Changing a nanobody against the LexA repressor

The target is the LexA repressor of an unclassified Ferrovum, possibly just one domain: MKSLFRFYTLAKELESQAPYQDIDSVGKEILYMIGNARQHNQMISVSDILRQQDLASPATLHARLKHLREAGFIEILPGEDNRFKFLKPSQITLDYFNQLTKYLKKSAQIN

The starting binder is a 112-residue nanobody: EVQLVESGGGLVQAGGSLRLSCVASGIIDDDIAHAWYRQPPGNERDWVATIWEDYKNIADSVKGRFTVSRDNAKNTLYLQMNSLEPEDTATYYCWDGQEEIWGQGTLVTVSS

Structure prediction before any mutation:
């Protein structure tokens, strides 16, 4: 359990710093969904996010997508409609995932 | 600062083909999303095509007739337009997703 809590401590410290401190839990879940889809060579659309009603209302999800876009964490690729407007993680988001990966590896190392 | 310049527009008969170019003053690479839009006379700007990495998406109204591509070495985006119809008459604009900027446009007129 030490490795898990070391990781959580490092991750929370990262998330408390600029530019990540302004992303709430809904915003982070959206970023994780985008990153996870990308790891499976899949694109995730605006409509895919708005259907995640277990996470938040469609209005809240839309507002968080707008915030993430305006803050530079994602880009919304142009398309016919929300089913074909796909979400691209920006470099700031990729840097966040890469730093978490480094923390995970560091926390798992054995003396 | 990135600037976009479209070219290749002109007058063409229905059934003809044109290739539009968009030259960027900055670096074009696969990680930057780009798009083509068009604005028919007296109408709003409509999305036409998007390109990012290997992903390409084309509007349903022109699917099968238009293709989008890029040449990173030349900092140039292309829109190949085949089987042109009078309804394709518009000013065509290039869009950069990183800076969220537009070019000045190139006019395509398709005559009967």
């Amino acid at each position: 359990m030490k490795s898990l809590f070391r990781f959580y401590t490092l991750a929370k410290e990262l998330e408390s710093q600029a530019p990540y401190q302004d992303i709430d839990s809904v915003g982070k879940e959206i970023l994780y969904m985008i990153g996870n889809a990308r790891q499976h060579n899949q694109m995730i659309s605006v409509s895919d996010i708005l259907r995640q009603q277990d996470l938040a209302s469609p209005a809240t999800l839309h507002a968080r997508l707008k915030h993430l876009r305006e803050a530079g964490f994602i880009e919304i690729l142009p398309g016919e409609d929300n089913r074909f407007k796909f979400l691209k993680p920006s470099q700031i988001t990729l840097d966040y995932f890469n730093q978490l990966t480094k923390y995970l590896k560091k926390s798992a190392q054995i003396n | 600062e990135v600037q976009l310049v479209e070219s290749g527009g002109g007058l063409v008969q229905a059934g003809g083909s044109l290739r539009l170019s968009c030259v960027a003053s900055g670096i074009i690479d696969d990680d930057i999303a780009h798009a083509w839009y068009r604005q028919p006379p007296g109408n709003e700007r409509d999305w036409v095509a998007t390109i990012w990495e290997d992903y390409k998406n084309i509007a349903d109204s022109v699917k099968g007739r238009f293709t989008v591509s890029r040449d990173n070495a030349k900092n140039t985006l292309y829109l190949q337009m085949n089987s042109l119809e009078p309804e394709d008459t518009a000013t065509y604009y290039c869009w950069d997703g990183q800076e969220e900027i537009w070019g000045q446009g190139t006019l395509v007129t398709v005559s009967s």

The site centres on target strand residues Leu77 and Lys88 and the loop from Pro78 to Glu80, with Arg38, Met43 and Phe86 alongside. The binder's Trp52 and Tyr55, in CDR2, cover Met43 and Leu77, while its framework Trp47 lies against the loop. Numbering is sequential along each chain and follows no antibody scheme.

All structures and binding effects described here are computed predictions, not laboratory measurements. Each step alters the template, meaning the best design so far.

Step 1. Binder Thr50 hydrogen-bonds to the backbone of target Pro78, and binder Asn57 grazes target Gly79 and Phe84. Is predicted binding lower or higher after changing Thr50 to Tyr and Asn57 to Arg?

Result: Lower, and the template stays. No reliable bound arrangement emerges. Both replacements are larger and may crowd the target loop, but their effects cannot be separated.

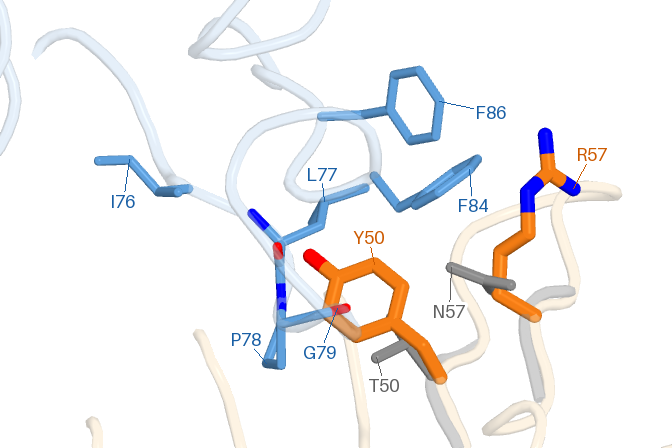
Thr50 to Tyr and Asn57 to Arg, overlaid on the earlier pose near target Pro78 and Phe84, with old side chains gray, new ones orange and target residues blue. These views use one predicted model apiece and draw its polar contacts as dashes; some don't hold up in repeat predictions, and the text doesn't count them.

Step 2. Binder Ile32 has no steady partner, and Gly97, in CDR3, only brushes target Glu75. Is changing Ile32 to Asp and Gly97 to Leu bad news for predicted binding?

Result: No, it is very good news, and both changes enter the template. Asp32 has no steady partner either, while Leu97 rests against target Glu75 and Leu77. Binder Asp31 gains a salt bridge to target Arg38, though binder Trp95 leaves target Pro78. Leucine plausibly fills space that glycine leaves empty, but neither change is tested alone.

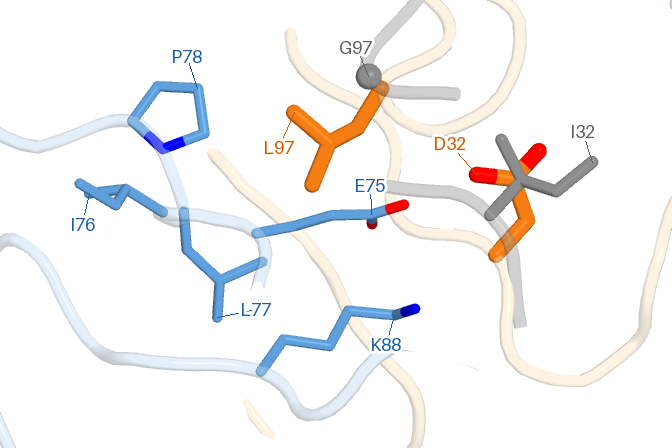
Gly97 to Leu and Ile32 to Asp, with target Glu75, Leu77 and Lys88.

Step 3. Binder Ala33 lightly touches target Leu77, and binder Tyr55 lies against target Met43, Leu77 and Phe86. With Ala33 to Gly and Tyr55 to Arg, would the binder be expected to hold more firmly?

Result: No, far less firmly, and both are dropped. The binder cannot be placed with confidence. A charged arginine probably suits this hydrophobic patch poorly, although glycine may also loosen CDR1.

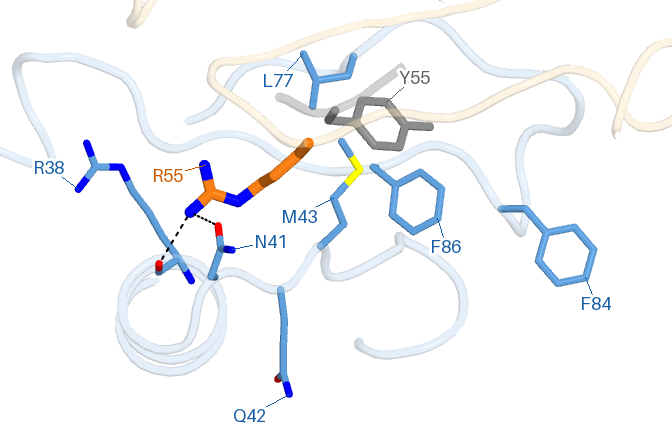
Tyr55 to Arg, with target Met43, Leu77 and Phe86.

Step 4. The template still has Tyr55 on target Met43, Leu77 and Phe86. Does changing Tyr55 to Ser, alone, compromise predicted binding?

Result: Yes, severely, so tyrosine stays. No dependable complex is predicted. Serine keeps a hydroxyl but lacks the ring and its reach, suggesting that covering these nonpolar side chains is what matters.

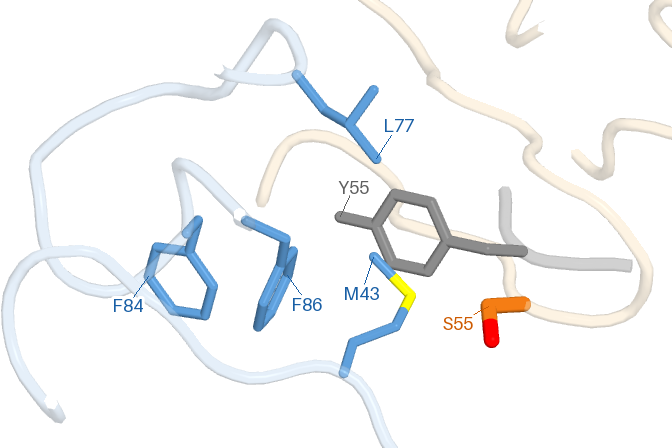
Tyr55 to Ser, with target Met43, Leu77, Phe84 and Phe86.

Step 5. Binder Asp31 forms salt bridges with target Arg38 and Lys88, plus a backbone hydrogen bond to Lys88, while binder Tyr55 covers the hydrophobic patch. Does changing Asp31 to Tyr and Tyr55 to Asp help or harm predicted binding?

Result: It harms it greatly, and neither is kept. The binder's position becomes uncertain. Losing the ring at 55 could explain this by itself, so little can be concluded about Tyr31.

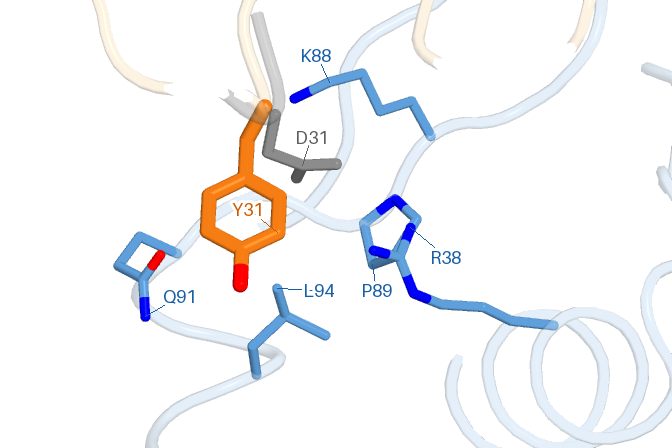
Asp31 to Tyr, overlaid on the earlier pose near target Arg38, Lys88 and Leu94.

Step 6. Binder Asp31, in CDR1, remains paired with target Arg38 and Lys88. Is modelled binding lower or higher after changing Asp31 to Asn?

Result: Much higher, and Asn31 joins the template. It keeps the backbone bond to target Lys88, hydrogen-bonds to Arg38 and the backbone of Pro89, and touches Leu94. Binder Trp52 also reaches target Pro89, and binder Asp60 pairs with target Arg83, though binder Leu97 slips off target Leu77. An amide can donate a hydrogen bond to a backbone carbonyl, which a carboxylate cannot, and that may outweigh the lost salt bridges.

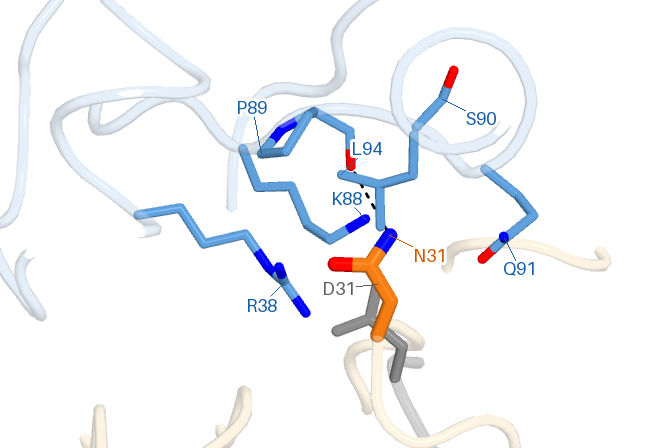
Asp31 to Asn, with target Arg38, Lys88, Pro89 and Leu94.

Step 7. Binder Glu53 forms a salt bridge with target Arg38, and binder Gln98 skims target Glu75 and Gln91. Is changing Glu53 to Arg and Gln98 to Asp bad news for computed binding?

Result: No, it is good news, and both are carried forward. Arg53 lies along target Arg38 and hydrogen-bonds to its backbone despite their like charges, while Asp98 forms a salt bridge with target Lys88. Binder Asp30 now pairs with Arg38, binder Asn31 presses against it, and binder Ala33 meets Lys88. The new ion pairs may offset the repulsion, but the gain belongs to the changes jointly.

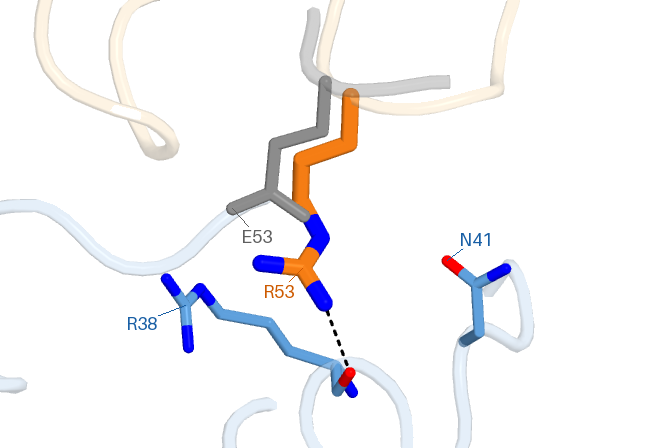
Glu53 to Arg, with target Arg38 and Asn41.

Step 8. Binder Thr50 touches target Pro78 and bonds to its backbone, while binder Asn57 just reaches target Gly79. With Thr50 to Val and Asn57 to His, would the predicted hold be firmer?

Result: No, less firm, and the template stands. Val50 contacts target Leu77 and Pro78, and His57 hydrogen-bonds to target Glu80. However, the bond to Pro78 disappears, as do the links from binder Asp54 to target Asn41 and binder Asp60 to target Arg83. Valine's lack of a hydroxyl is one plausible cause, though histidine may share the blame.

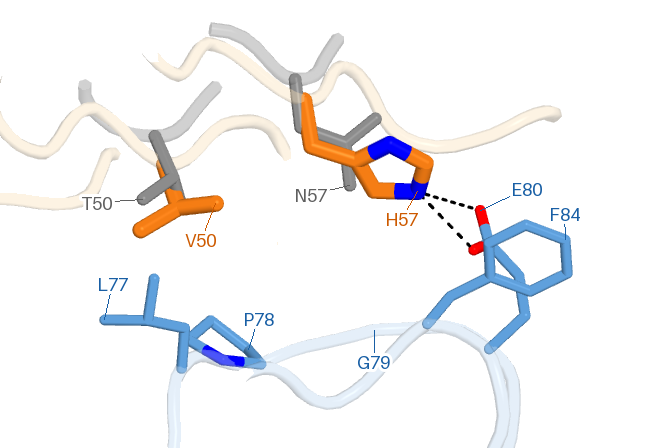
Thr50 to Val and Asn57 to His, with target Leu77, Pro78 and Glu80.

Step 9. Binder Asn31 engages target Arg38, Lys88, Pro89 and Leu94, and binder Tyr55 covers target Met43, Leu77 and Phe86. Does changing Asn31 to Trp and Tyr55 to Val compromise predicted binding?

Result: Yes, badly, and both are discarded. No trustworthy pose is found. Tryptophan may be too bulky for the polar niche, valine too short for the patch, or both.

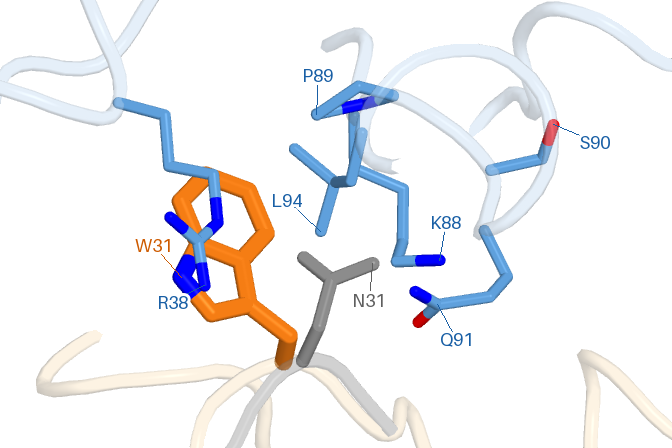
Asn31 to Trp, overlaid on the earlier pose near target Arg38, Pro89 and Leu94.

Step 10. Binder Asn31 hydrogen-bonds to target Arg38, Lys88 and Pro89, whereas binder Asn57 hardly meets target Gly79. Does changing Asn31 to Phe and Asn57 to Gly help or harm modelled binding?

Result: It harms it greatly, leaving the template unchanged. Phe31 still touches target Arg38 and Leu94 and keeps the backbone bond to Lys88, but the bonds to Arg38 and Pro89 vanish, along with binder Asp30's salt bridge. Gly57 makes no lasting contact. The lost polar network is a likely cause, although glycine's flexibility could contribute.

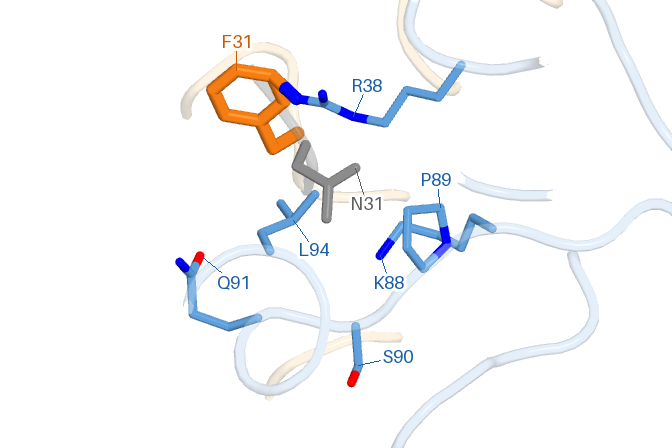
Asn31 to Phe, with target Arg38, Lys88, Pro89 and Leu94.

Step 11. Binder Tyr55 spans target Met43, Leu77 and Phe86, with binder Asn57 at the fringe of target Gly79. Is predicted binding lower or higher after changing Tyr55 to Asp and Asn57 to Arg?

Result: Lower, so neither is adopted. Asp55 touches only target Met43, while Arg57 stretches over target Met43 and Phe86 and bonds to the backbone of Pro78. Arginine may partly replace the missing ring, which would explain a milder loss than in the earlier removals of Tyr55.

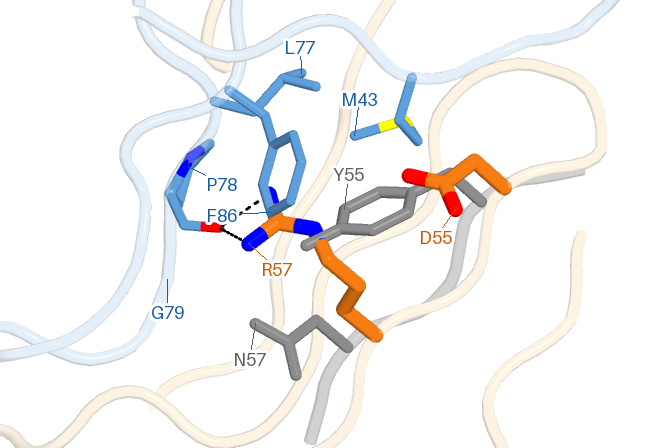
Tyr55 to Asp and Asn57 to Arg, with target Met43, Pro78 and Phe86.

Step 12. In the current template, binder Leu97 rests on target Glu75 and Leu77. Is changing Leu97 to Trp bad news for predicted binding?

Result: Yes, very bad news, and leucine stays. Trp97 contacts target Ile76, Leu77, Pro78, Leu87 and Lys88, yet binder Asp30 and Asn31 lose their hold on target Arg38. The large ring seems to shift the binder, gaining local contact at the expense of polar bonds elsewhere.

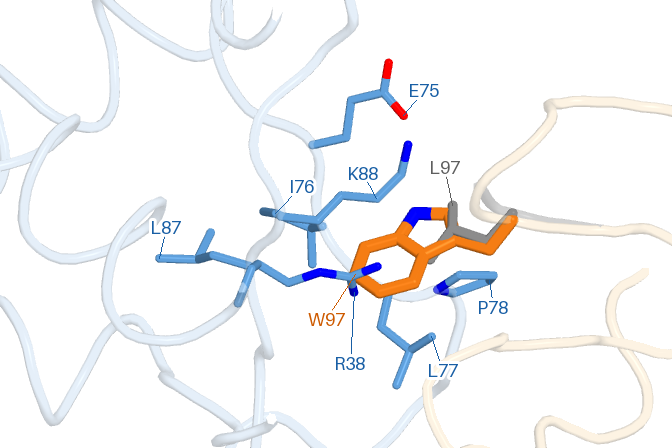
Leu97 to Trp, with the old binder overlaid on the new pose near target Arg38, Leu77 and Lys88.

Step 13. Binder Arg53 lies against the similarly charged target Arg38 and bonds to its backbone. With Arg53 to Asp, would the binder be expected to hold more firmly?

Result: No, less firmly, and arginine remains. Asp53 does form a salt bridge with target Arg38, but binder Asp30 loses its own, and binder Asp54 loses its bond to target Asn41. The acids at 30 and 53 may compete for Arg38, so the new pairing fails to repay what is lost.

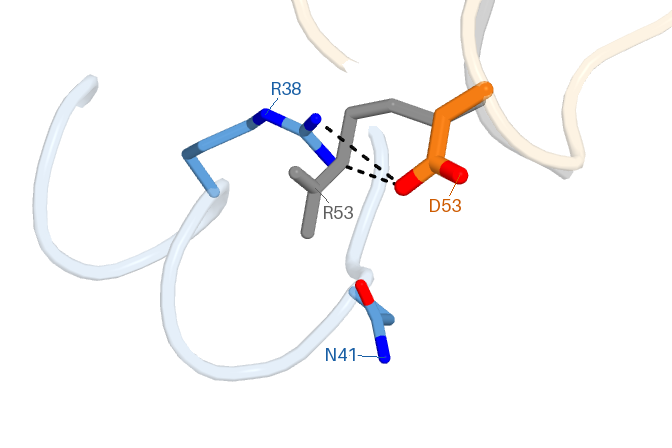
Arg53 to Asp, with target Arg38 and Asn41.

Step 14. Binder Asp54, in CDR2, hydrogen-bonds to Asn41 in a target loop. Does changing Asp54 to Leu compromise computed binding?

Result: No, it roughly matches the template, which is retained. Leu54 leans on target Asn41, and binder Arg53 picks up a hydrogen bond to that residue, perhaps compensating for the one removed.

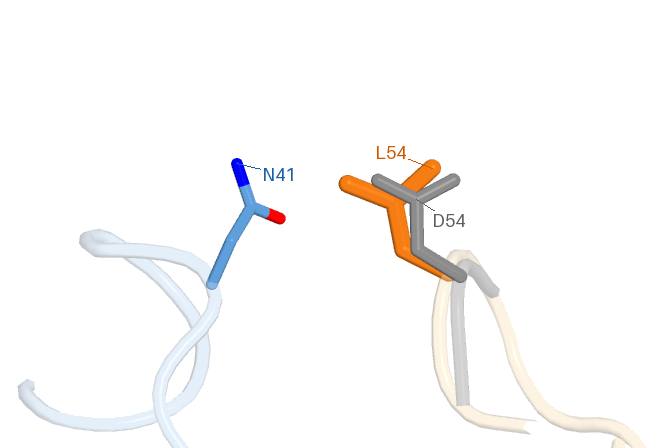
Asp54 to Leu, with target Asn41.

Step 15. Binder Asp54 therefore still bonds to target Asn41. Does changing Asp54 to Asn help or harm predicted binding?

Result: Neither, really, and aspartate is kept. Asn54 makes only glancing contact with target Asn41 and nothing replaces the bond, which suggests that it contributes little.

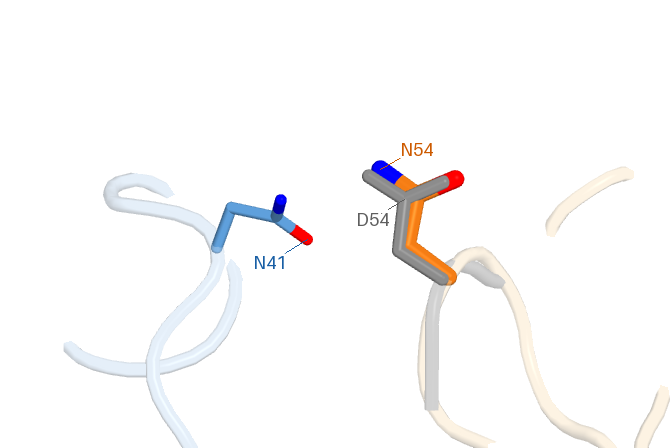
Asp54 to Asn, with target Asn41.

Step 16. Binder Leu97 sits against the target strand at Glu75 and Leu77. Is modelled binding lower or higher after changing Leu97 to Phe?

Result: Much lower, and the change is dropped. Phe97 contacts target Leu77 and Pro78. Despite some new contacts elsewhere, binder Ala35 leaves target Pro78, binder Thr50 loses its bond there, and binder Trp47 leaves target Glu80. As with tryptophan, an aromatic ring here appears to unsettle other parts of the interface.

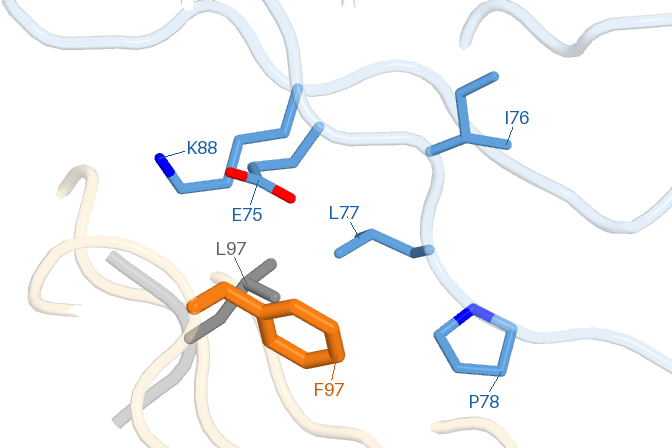
Leu97 to Phe, with target Glu75, Leu77 and Pro78.

Step 17. Binder Glu100, paired with target Arg69 in the starting design, has no steady partner in the template. Is changing Glu100 to Asp bad news for predicted binding?

Result: No, neither good nor bad, and the template stands. Asp100 is equally unengaged, so shortening the side chain while keeping its charge probably matters little.

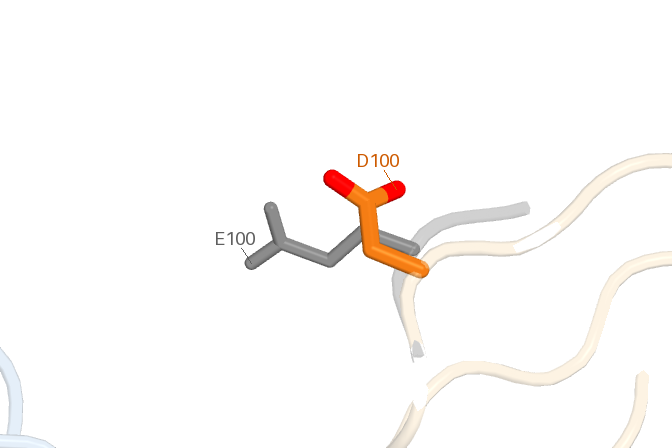
Glu100 to Asp, with no target residue close enough to draw.

Step 18. Binder Trp52 nestles among target Arg38, Met43, Leu77, Lys88 and Pro89, and binder Leu97 touches target Glu75 and Leu77. With Trp52 to Ile and Leu97 to Phe, would the predicted hold be firmer?

Result: No, far weaker, and both are rejected. No convincing placement emerges. Isoleucine is unlikely to cover what the indole ring covers, but Phe97 is very damaging alone, so the cost at 52 remains unknown.

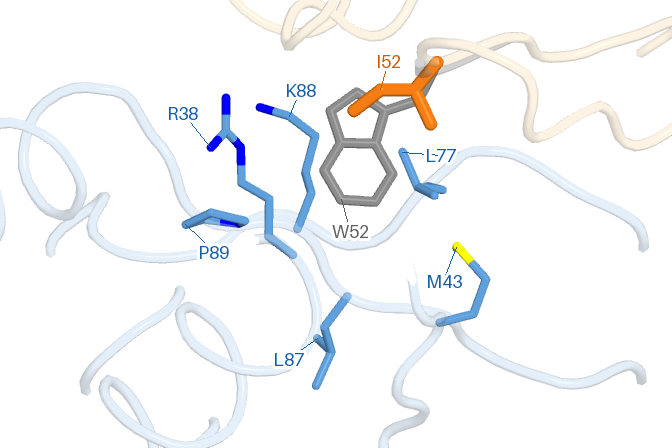
Trp52 to Ile, overlaid on the earlier pose near target Arg38, Met43, Leu77 and Lys88.

Step 19. Binder Ala35 sits against target Pro78, and binder Asp54 bonds to target Asn41. Does changing Ala35 to Phe and Asp54 to Thr compromise predicted binding?

Result: Yes, severely, and neither is kept. The bound geometry is unresolved. Since position 54 tolerates leucine and asparagine, a clash between Phe35 and target Pro78 is the likelier explanation, though it is not tested separately.

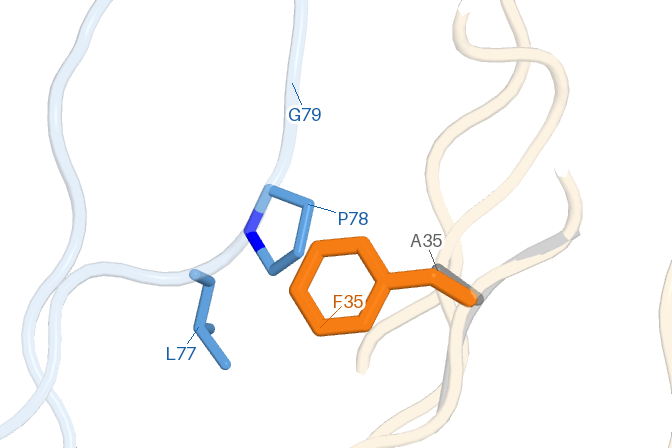
Ala35 to Phe, overlaid on the earlier pose near target Leu77, Pro78 and Gly79.

The best design overall is the template from step 7, which is predicted to bind far better than the start and has a confidently modelled interface. It carries Asp31 to Asn, Ile32 to Asp, Glu53 to Arg, Gly97 to Leu and Gln98 to Asp.

Its sequence is: EVQLVESGGGLVQAGGSLRLSCVASGIIDDNDAHAWYRQPPGNERDWVATIWRDYKNIADSVKGRFTVSRDNAKNTLYLQMNSLEPEDTATYYCWDLDEEIWGQGTLVTVSS

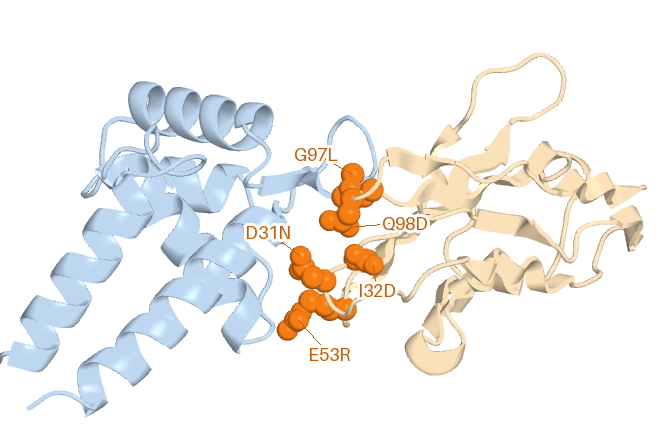
The whole final complex, with the target pale blue, the binder pale orange and side chains that differ from the start as orange spheres.

The predictions favor a binder that covers this target's hydrophobic patch with aromatic rings. Binder Tyr55 lies over target Met43, Leu77 and Phe86, and every variant lacking it fares worse. Binder Trp52 sits beside it, though the case for tryptophan rests mainly on its contacts. At binder position 97, leucine is favored over either aromatic residue tried.

Around that core, they favor well-placed polar groups. The clearest is the neutral amide of binder Asn31, which reaches target Arg38 and the backbone of Pro89. Binder Arg53 and Asp98 are favored together, meeting target Arg38 and Lys88 respectively, with binder Asp30 also paired to Arg38. Against the target's Pro78 loop, the best design keeps a small Ala35, the ring of Trp47 and the hydroxyl of Thr50. Binder positions 54 and 100 tolerate the single changes tried.

The predictions argue against removing the ring at binder position 55 or adding one at 97 and, less certainly, against bulky rings at 31, 35 and 50. They also discourage adding a salt bridge or a larger contact surface when doing so disturbs the bonds already made to target Arg38 and Pro78.